Client: What is the starting design, and how does it sit on its target?

The target, a META domain-containing protein from Larkinella: MKLILTLVSAILFMAASCNRQSSSDSTIKPLSATNAAGAYKLVQPASNYEVTLLVTPDSANTEAQNRIAYQISGRSSVNQYFGAIIGTTASDQVQVSAIGSTKMAGPPEAMQFEAAYFKKLQAVKRYELTDSQLRLFVEGETPGVLVYEKEK

The starting nanobody: QVQLQESGGGLVQAGGSLRLSCTYSGQTSSILIIGWFRQAPGKERETVATIQLRGGYTQYADAVKGRFTISRDNAKDTVYLEMNSLKPEDTAVYYCASILRGNPRGDFSNWGQGTQVTVSS

In silico complex, binder last:
């Protein structure tokens, strides 16, 4: 009496579970055409300057796939500035355009802060978005973060 | 094409007030920033104040902080410069100009023809 137990190797493709913690401020959201829109203040790095970021949807956004753009503007430590954030619905990757600004002079320390801020902003590669914050990450050899808090 | 037109200049006594107007027309959705500038005889043109049309963020030259206010009337496509506590050193031709979308260097363009402000002592 021959019982051949054929062990079928179950090839389980382990789909990575997406476990999202339900907390309103810690819940990371993918970009959509409108969900980053708002007025923000920079809270990291900390400074004595009121640095702002206004995020508005780009009129060229398409509901087709994969590209979400926002126009950005604000005030740094000295000058007003403007540019764009370009991301996708498919990942946490993002790019910031070249930053244009007004050309007013200010105190040397404020000018140094502004130059460093624009350099960091233009080097952003990744984002996190919550209900209350936009976080922009500089990755690589000199990592850093810009944390913006949404104004009420 | 964007066009800017200044108005509201004149003669005023020291300590007095004037309001300048910068009316903009044409492809106005392309305007990011409007600035007020001034040029006294024999001097270089200098920035007085700027405003972002979205968000309303403003900046002022140190010489005018607390005396001048830049503002916008969306319904009239107009930016104002309200000048209070005027001094003889505020005497100049005042210009408005714009920064347009697609100008990543932040160069002001579309200069108006200017309006004379004269402050007598």
């Amino acid at each position: 009496m021959k019982l051949i137990l054929t062990l079928v190797s179950a090839i389980l493709f382990m789909a990575a579970s997406c476990n999202r913690q339900s907390s309103s401020d810690s819940t990371i959201k993918p970009l959509s055409a409108t969900n980053a829109a708002g007025a923000y203040k920079l809270v990291q790095p900390a400074s004595n300057y009121e640095v702002t970021l206004l995020v508005t949807p780009d009129s060229a956004n398409t509901e087709a796939q994969n590209r979400i753009a926002y126009q950005i503007s604000g005030r740094s430590s000295v000058n007003q500035y403007f540019g764009a954030i370009i991301g996708t619905t498919a990942s946490d990757q993002v790019q910031v355009s070249a930053i244009g600004s007004t050309k007013m002079a200010g105190p040397p320390e404020a000018m140094q802060f502004e130059a460093a801020y624009f350099k960091k902003l233009q080097a952003v590669k990744r984002y996190e978005l919550t209900d209350s914050q936009l976080r922009l990450f500089v990755e690589g050899e000199t990592p850093g973060v810009l944390v913006y808090e949404k104004e009420k | 094409q964007v066009q800017l037109q200044e108005s509201g200049g004149g003669l005023v006594q020291a300590g007095g007030s004037l309001r300048l107007s910068c009316t903009y027309s044409g492809q106005t959705s392309s305007i990011l920033i409007i600035g007020w500038f001034r040029q006294a005889p024999g001097k270089e043109r200098e920035t007085v104040a700027t405003i972002q049309l979205r968000g309303g963020y403003t900046q002022y030259a140190d010489a005018v902080k607390g005396r001048f206010t830049i503002s916008r009337d969306n319904a009239k496509d107009t930016v104002y410069l309200e000048m209070n506590s005027l001094k003889p050193e505020d005497t100049a031709v005042y210009y408005c100009a714009s920064i347009l979308r697609g100008n990543p260097r932040g160069d002001f363009s579309n200069w108006g023809q200017g309006t004379q402000v004269t402050v007598s002592s």

Consultant: Structures and outcomes here are all computed, so every statement about binding is a prediction, not a measurement. Numbering runs sequentially along each chain, with no antibody scheme.

The nanobody covers several strands and neighboring loops. Its CDR2 residues Thr50, Gln52 and Tyr57 hydrogen-bond to the target's Gln80, while Gln59 reaches target Arg75, Val78 and Met104. Leu32 and Ile33 in CDR1 and Ile99 in CDR3 gather around the target's Phe82. Binder Ile33, Thr50 and Phe108 rest against target Thr102, and framework Thr47 against target Met104.

Client: What do Arg101Asn and Arg105Leu do together in CDR3?

Consultant: The design is predicted to bind more weakly, with no reliable placement on the target. Originally, Arg101 grazes target Gln71 and Arg105 makes a backbone hydrogen bond to target Lys103. Two positive charges go at once, and neither substitution can be singled out.

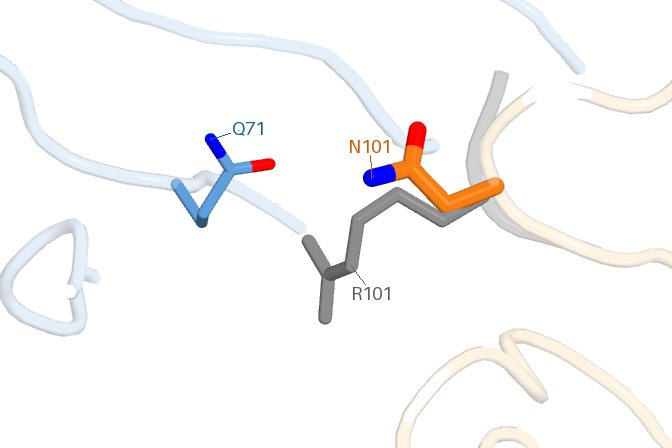
Arg101Asn overlaid on the earlier pose near target Gln71, with the old side chain gray, the new one orange and target residues blue. Dashes in these pictures mark polar contacts in a single prediction; the description keeps to bonds found in a majority of the models.

Client: And Phe108Val, also in CDR3?

Consultant: Predicted binding is weaker, and the pose becomes uncertain. The phenylalanine ring lies against target Thr102. Valine may be too small to fill that space or support the loop.

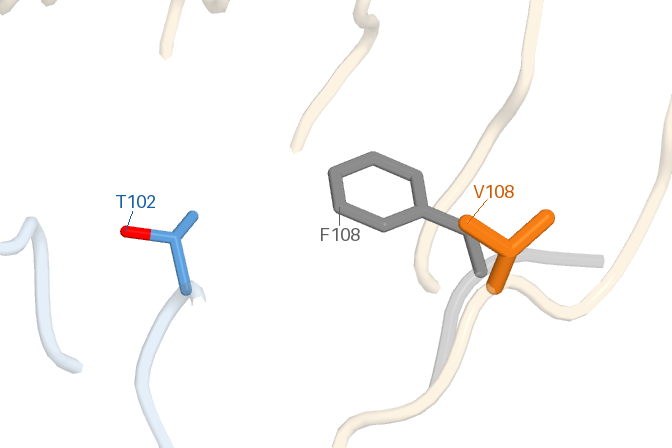
Phe108Val overlaid on the earlier pose, beside target Thr102.

Client: What about Arg105Gly alone?

Consultant: It is expected to be a weaker binder, without a dependable pose. Glycine could still form the backbone bond to target Lys103, so that contact does not explain the result. Added flexibility or lost charge might.

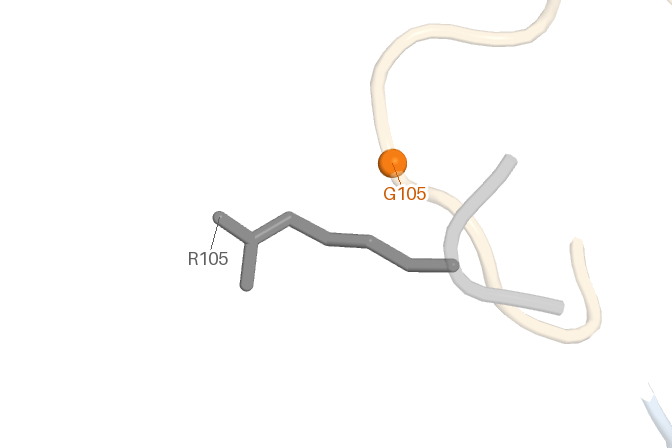
Arg105Gly overlaid on the earlier pose, with no target residue near enough to draw.

Client: How does Arg54Tyr fare in CDR2?

Consultant: It is predicted to weaken binding, and its placement is unclear. The arginine only skims the target's Leu54 and Thr56, so little contact is at stake. A bulky ring may fit this edge poorly.

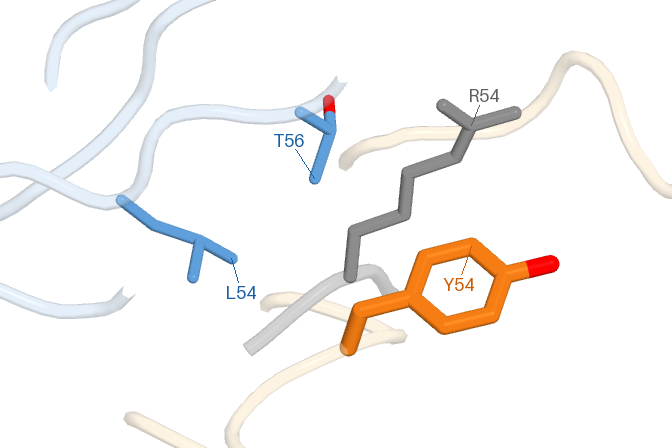
Arg54Tyr with target Leu54 and Thr56.

Client: Suppose Gln52Ser and Tyr57His come together in that loop?

Consultant: Predicted binding is about the same. Ser52 gives up glutamine's hydrogen bonds to target Ser73 and the Gly74 backbone, but keeps the backbone bond to target Gln80 and adds another to that residue. His57 retains tyrosine's contacts, gains a hydrogen bond to target Thr52, and packs against target Arg75 and Gln80. Gains and losses may cancel. The starting design remains the current lead.

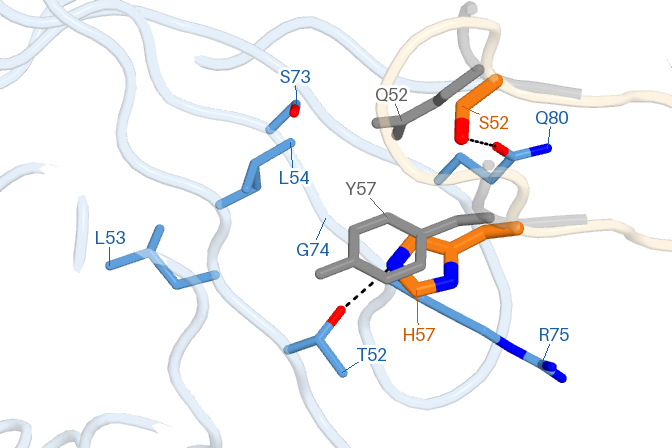
Tyr57His and Gln52Ser among target residues including Thr52, Ser73, Gly74, Arg75 and Gln80.

Client: And Gln52Val by itself?

Consultant: This design is predicted to bind more weakly, and no convincing pose emerges. Valine's side chain cannot make glutamine's hydrogen bonds, and its short, branched shape may offer little packing in return.

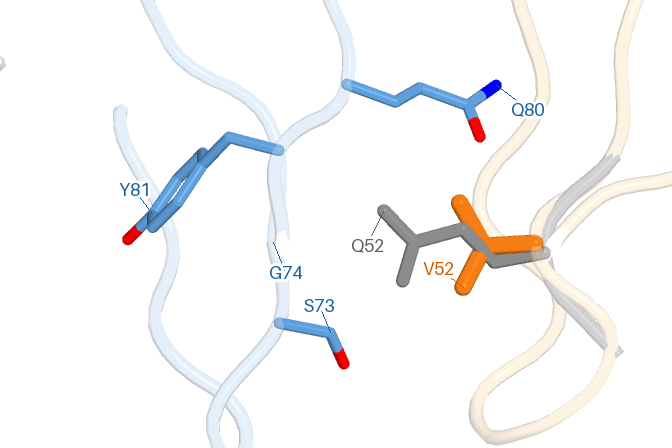
Gln52Val overlaid on the earlier pose, near target Ser73, Gly74, Gln80 and Tyr81.

Client: What happens with Leu32Phe in CDR1?

Consultant: Predicted binding is weaker, with the arrangement left in doubt. Leucine sits against target Phe82. Aromatic rings can pair well, but a larger, rigid side chain may crowd the cluster here.

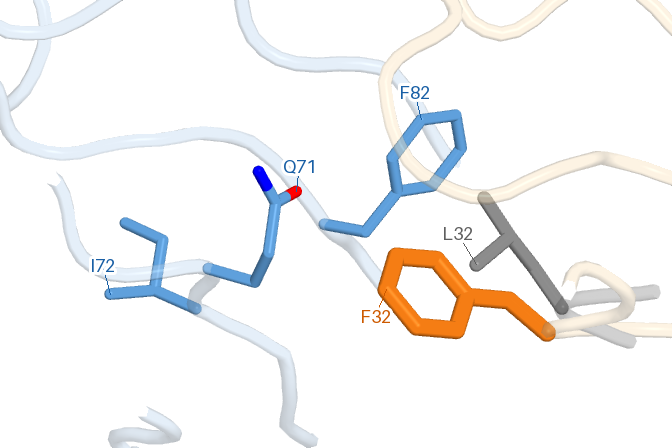
Leu32Phe beside target Gln71, Ile72 and Phe82.

Client: How about Ile51Leu with Tyr57Arg, in CDR2?

Consultant: The pair is predicted to weaken binding and yields no trustworthy pose. Ile51 hardly meets target Gln80, whereas Tyr57 lies on target Thr52 and Gly74. A positive charge near target Arg75 could be unfavorable, though the two effects cannot be separated.

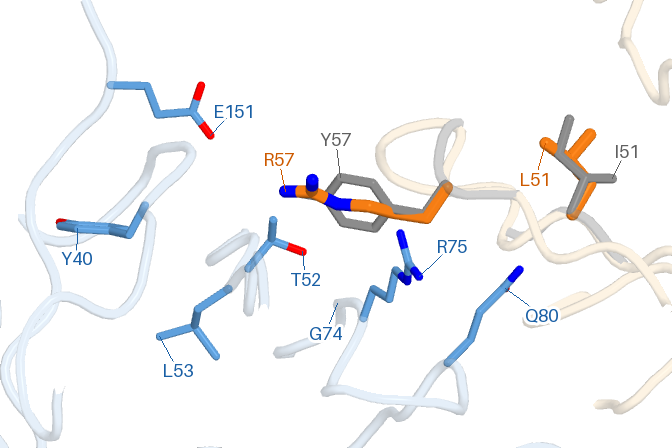
Tyr57Arg and Ile51Leu overlaid on the earlier pose, near target residues including Thr52, Gly74, Arg75 and Gln80.

Client: What does Gly106Tyr do in CDR3?

Consultant: It leaves predicted binding essentially unchanged. Glycine just brushes target Phe82 and Ser101, while tyrosine settles against Phe82 and Gly83. However, the pose shifts, and binder Leu32, Ile33 and Tyr57 lose their packing on target Phe82, Thr102 and Gly74, respectively. The ring seems to trade old contacts for new, and is not kept.

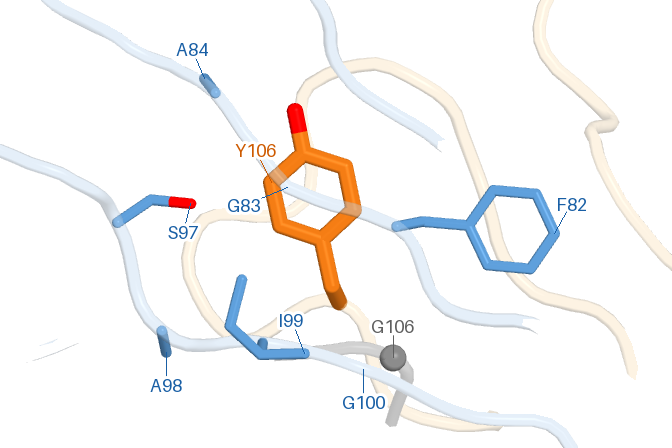
Gly106Tyr near target residues including Phe82 and Gly83, with the old binder overlaid on the new pose.

Client: And Gln59Tyr, in CDR2?

Consultant: That is expected to be a weaker binder, with no well-defined pose. Glutamine hydrogen-bonds to target Arg75 and the Val78 backbone while resting on Met104. Tyrosine probably cannot reproduce the geometry of those amide bonds.

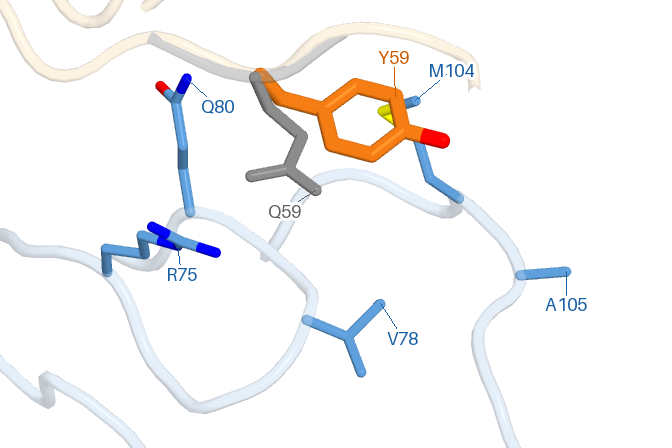
Gln59Tyr overlaid on the earlier pose, near target residues including Arg75, Val78 and Met104.

Client: What about Gln52Met?

Consultant: It is predicted to bind far more tightly, and becomes the current lead. Glutamine's hydrogen bonds to target Ser73, Gly74 and Gln80 give way to packing against the same residues. Methionine is long and flexible, so it may lie along this strand surface as valine cannot, without the cost of stripping water from an amide.

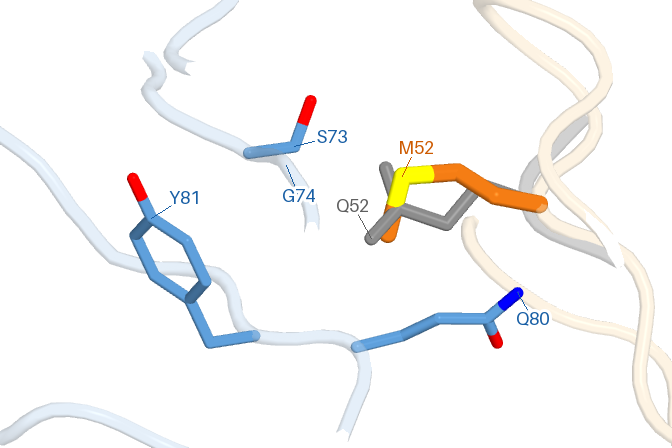
Gln52Met with target Ser73, Gly74, Gln80 and Tyr81.

Client: On that lead, how does Phe108Tyr do?

Consultant: Predicted binding holds about level, so phenylalanine stays. Tyrosine makes only glancing contact with target Thr102, which suggests that close packing there is not essential.

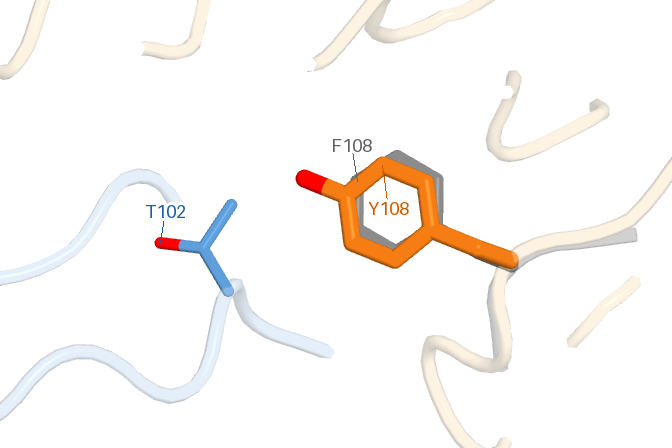
Phe108Tyr beside target Thr102.

Client: And Leu32Ile?

Consultant: Predicted binding is stronger, so Ile32 joins Met52 in the current lead. Both isomers lie against target Phe82, and binder Arg54 loses packing it had picked up on target Leu54. The contacts do not explain the gain, though isoleucine's branching may suit the space better.

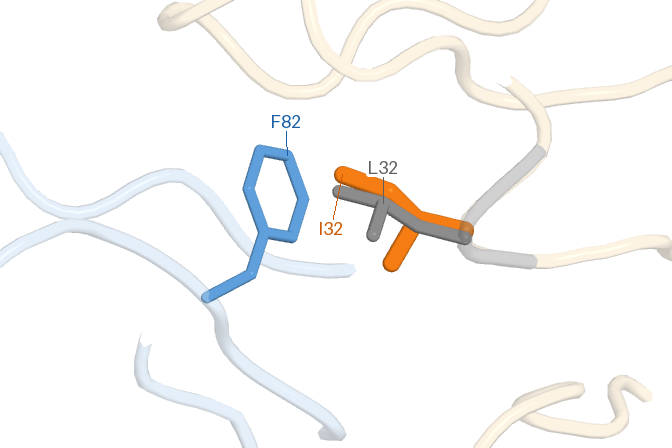
Leu32Ile beside target Phe82.

Client: What does Tyr57Lys do?

Consultant: It is predicted to bind much more weakly. Lysine keeps the backbone bond to target Gln80 but loses the packing on target Thr52 and Gly74. A hydrogen bond the lead makes between binder Arg101 and target Gln71 also goes. As with the arginine design, positive charge near target Arg75 may be unwelcome.

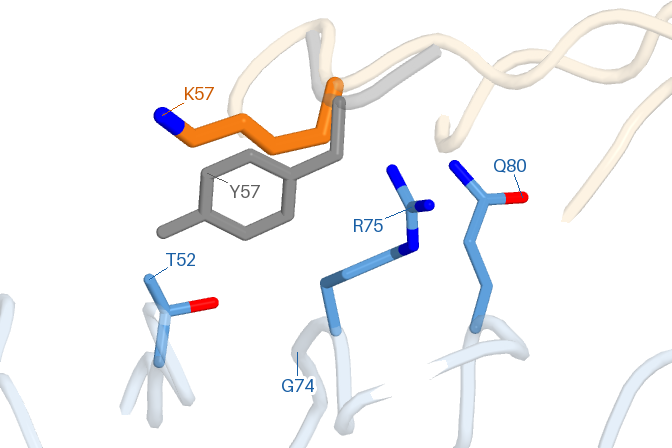
Tyr57Lys with target Thr52, Gly74, Arg75 and Gln80.

Client: And Arg54Pro together with Tyr57Met?

Consultant: The pair is predicted to strengthen binding, and both enter the current lead. Met57 preserves tyrosine's packing and backbone bond and also lies against target Arg75. Pro54, like arginine, only skirts target Leu54 and Ser73, but may stiffen the loop. Neither can take the credit alone. Binder Met52 loses its packing on target Gly74, and the Arg101 bond to target Gln71 disappears here too, so that bond seems dispensable.

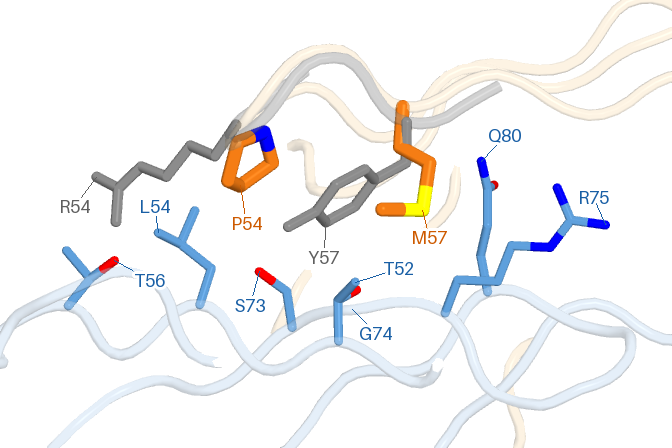
Tyr57Met and Arg54Pro among target residues including Thr52, Leu54, Ser73, Gly74, Arg75 and Gln80.

Client: How does Phe108Trp compare?

Consultant: It is expected to bind about as tightly, and is not carried forward. Like tyrosine, tryptophan scarcely reaches target Thr102. With three aromatics tolerated and valine disfavored, the ring may matter mainly for supporting CDR3.

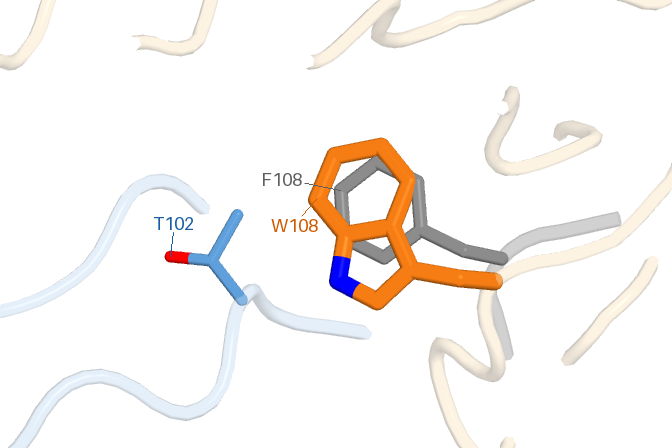
Phe108Trp beside target Thr102.

Client: What about Ile32Met with Gln59Ile?

Consultant: Predicted binding is far weaker. Met32 still rests on target Phe82. In the current lead, Gln59 hydrogen-bonds to the target's Val78 backbone and Thr102. Isoleucine loses both bonds, although it keeps the Met104 contact and packs against target Arg75, Asn79 and Gln80. Those lost bonds are a plausible cause, consistent with Gln59Tyr, but Met32 may contribute.

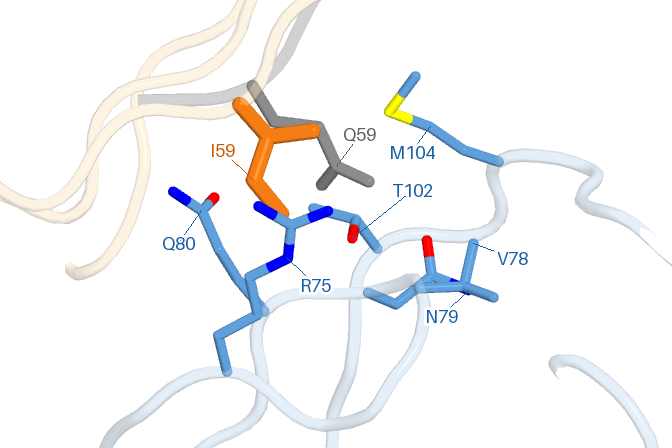
Gln59Ile among target residues including Arg75, Val78, Asn79, Gln80, Thr102 and Met104.

Client: Which design is best overall?

Consultant: The one carrying Leu32Ile, Gln52Met, Arg54Pro and Tyr57Met. It is predicted to bind far more tightly than the start, and its interface is modelled with confidence.

Its sequence: QVQLQESGGGLVQAGGSLRLSCTYSGQTSSIIIIGWFRQAPGKERETVATIMLPGGMTQYADAVKGRFTISRDNAKDTVYLEMNSLKPEDTAVYYCASILRGNPRGDFSNWGQGTQVTVSS

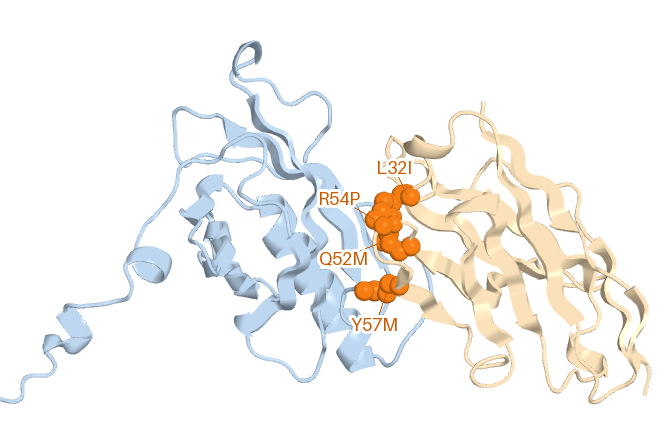
The final complex, with the target pale blue, the binder pale orange and side chains that differ from the start as orange spheres.

Client: So what does this target want from a binder?

Consultant: The predictions favor uncharged, flexible side chains across the target's strands: binder Met52 against Ser73 and Gln80, and Met57 against Thr52, Gly74 and Arg75, the latter supported only in combination with Pro54. Around target Phe82, they favor branched aliphatic residues, as in binder Ile32, Ile33 and Ile99.

The favored design also keeps its polar anchors. Binder Thr50 and the backbone at 57 bond to target Gln80, Gln59 to target Val78 and Thr102, and Arg105, through a backbone bond, to target Lys103. Binder Thr47 and Gln59 cover target Met104, and position 108 suits an aromatic ring.

On the binder, the predictions argue against valine at 52 or 108, phenylalanine at 32, tyrosine at 54, positive charge at 57, and replacing Gln59 or Arg105 with the residues tried. Extra contact alone is not enough, since it can displace packing elsewhere or cost a well-placed hydrogen bond.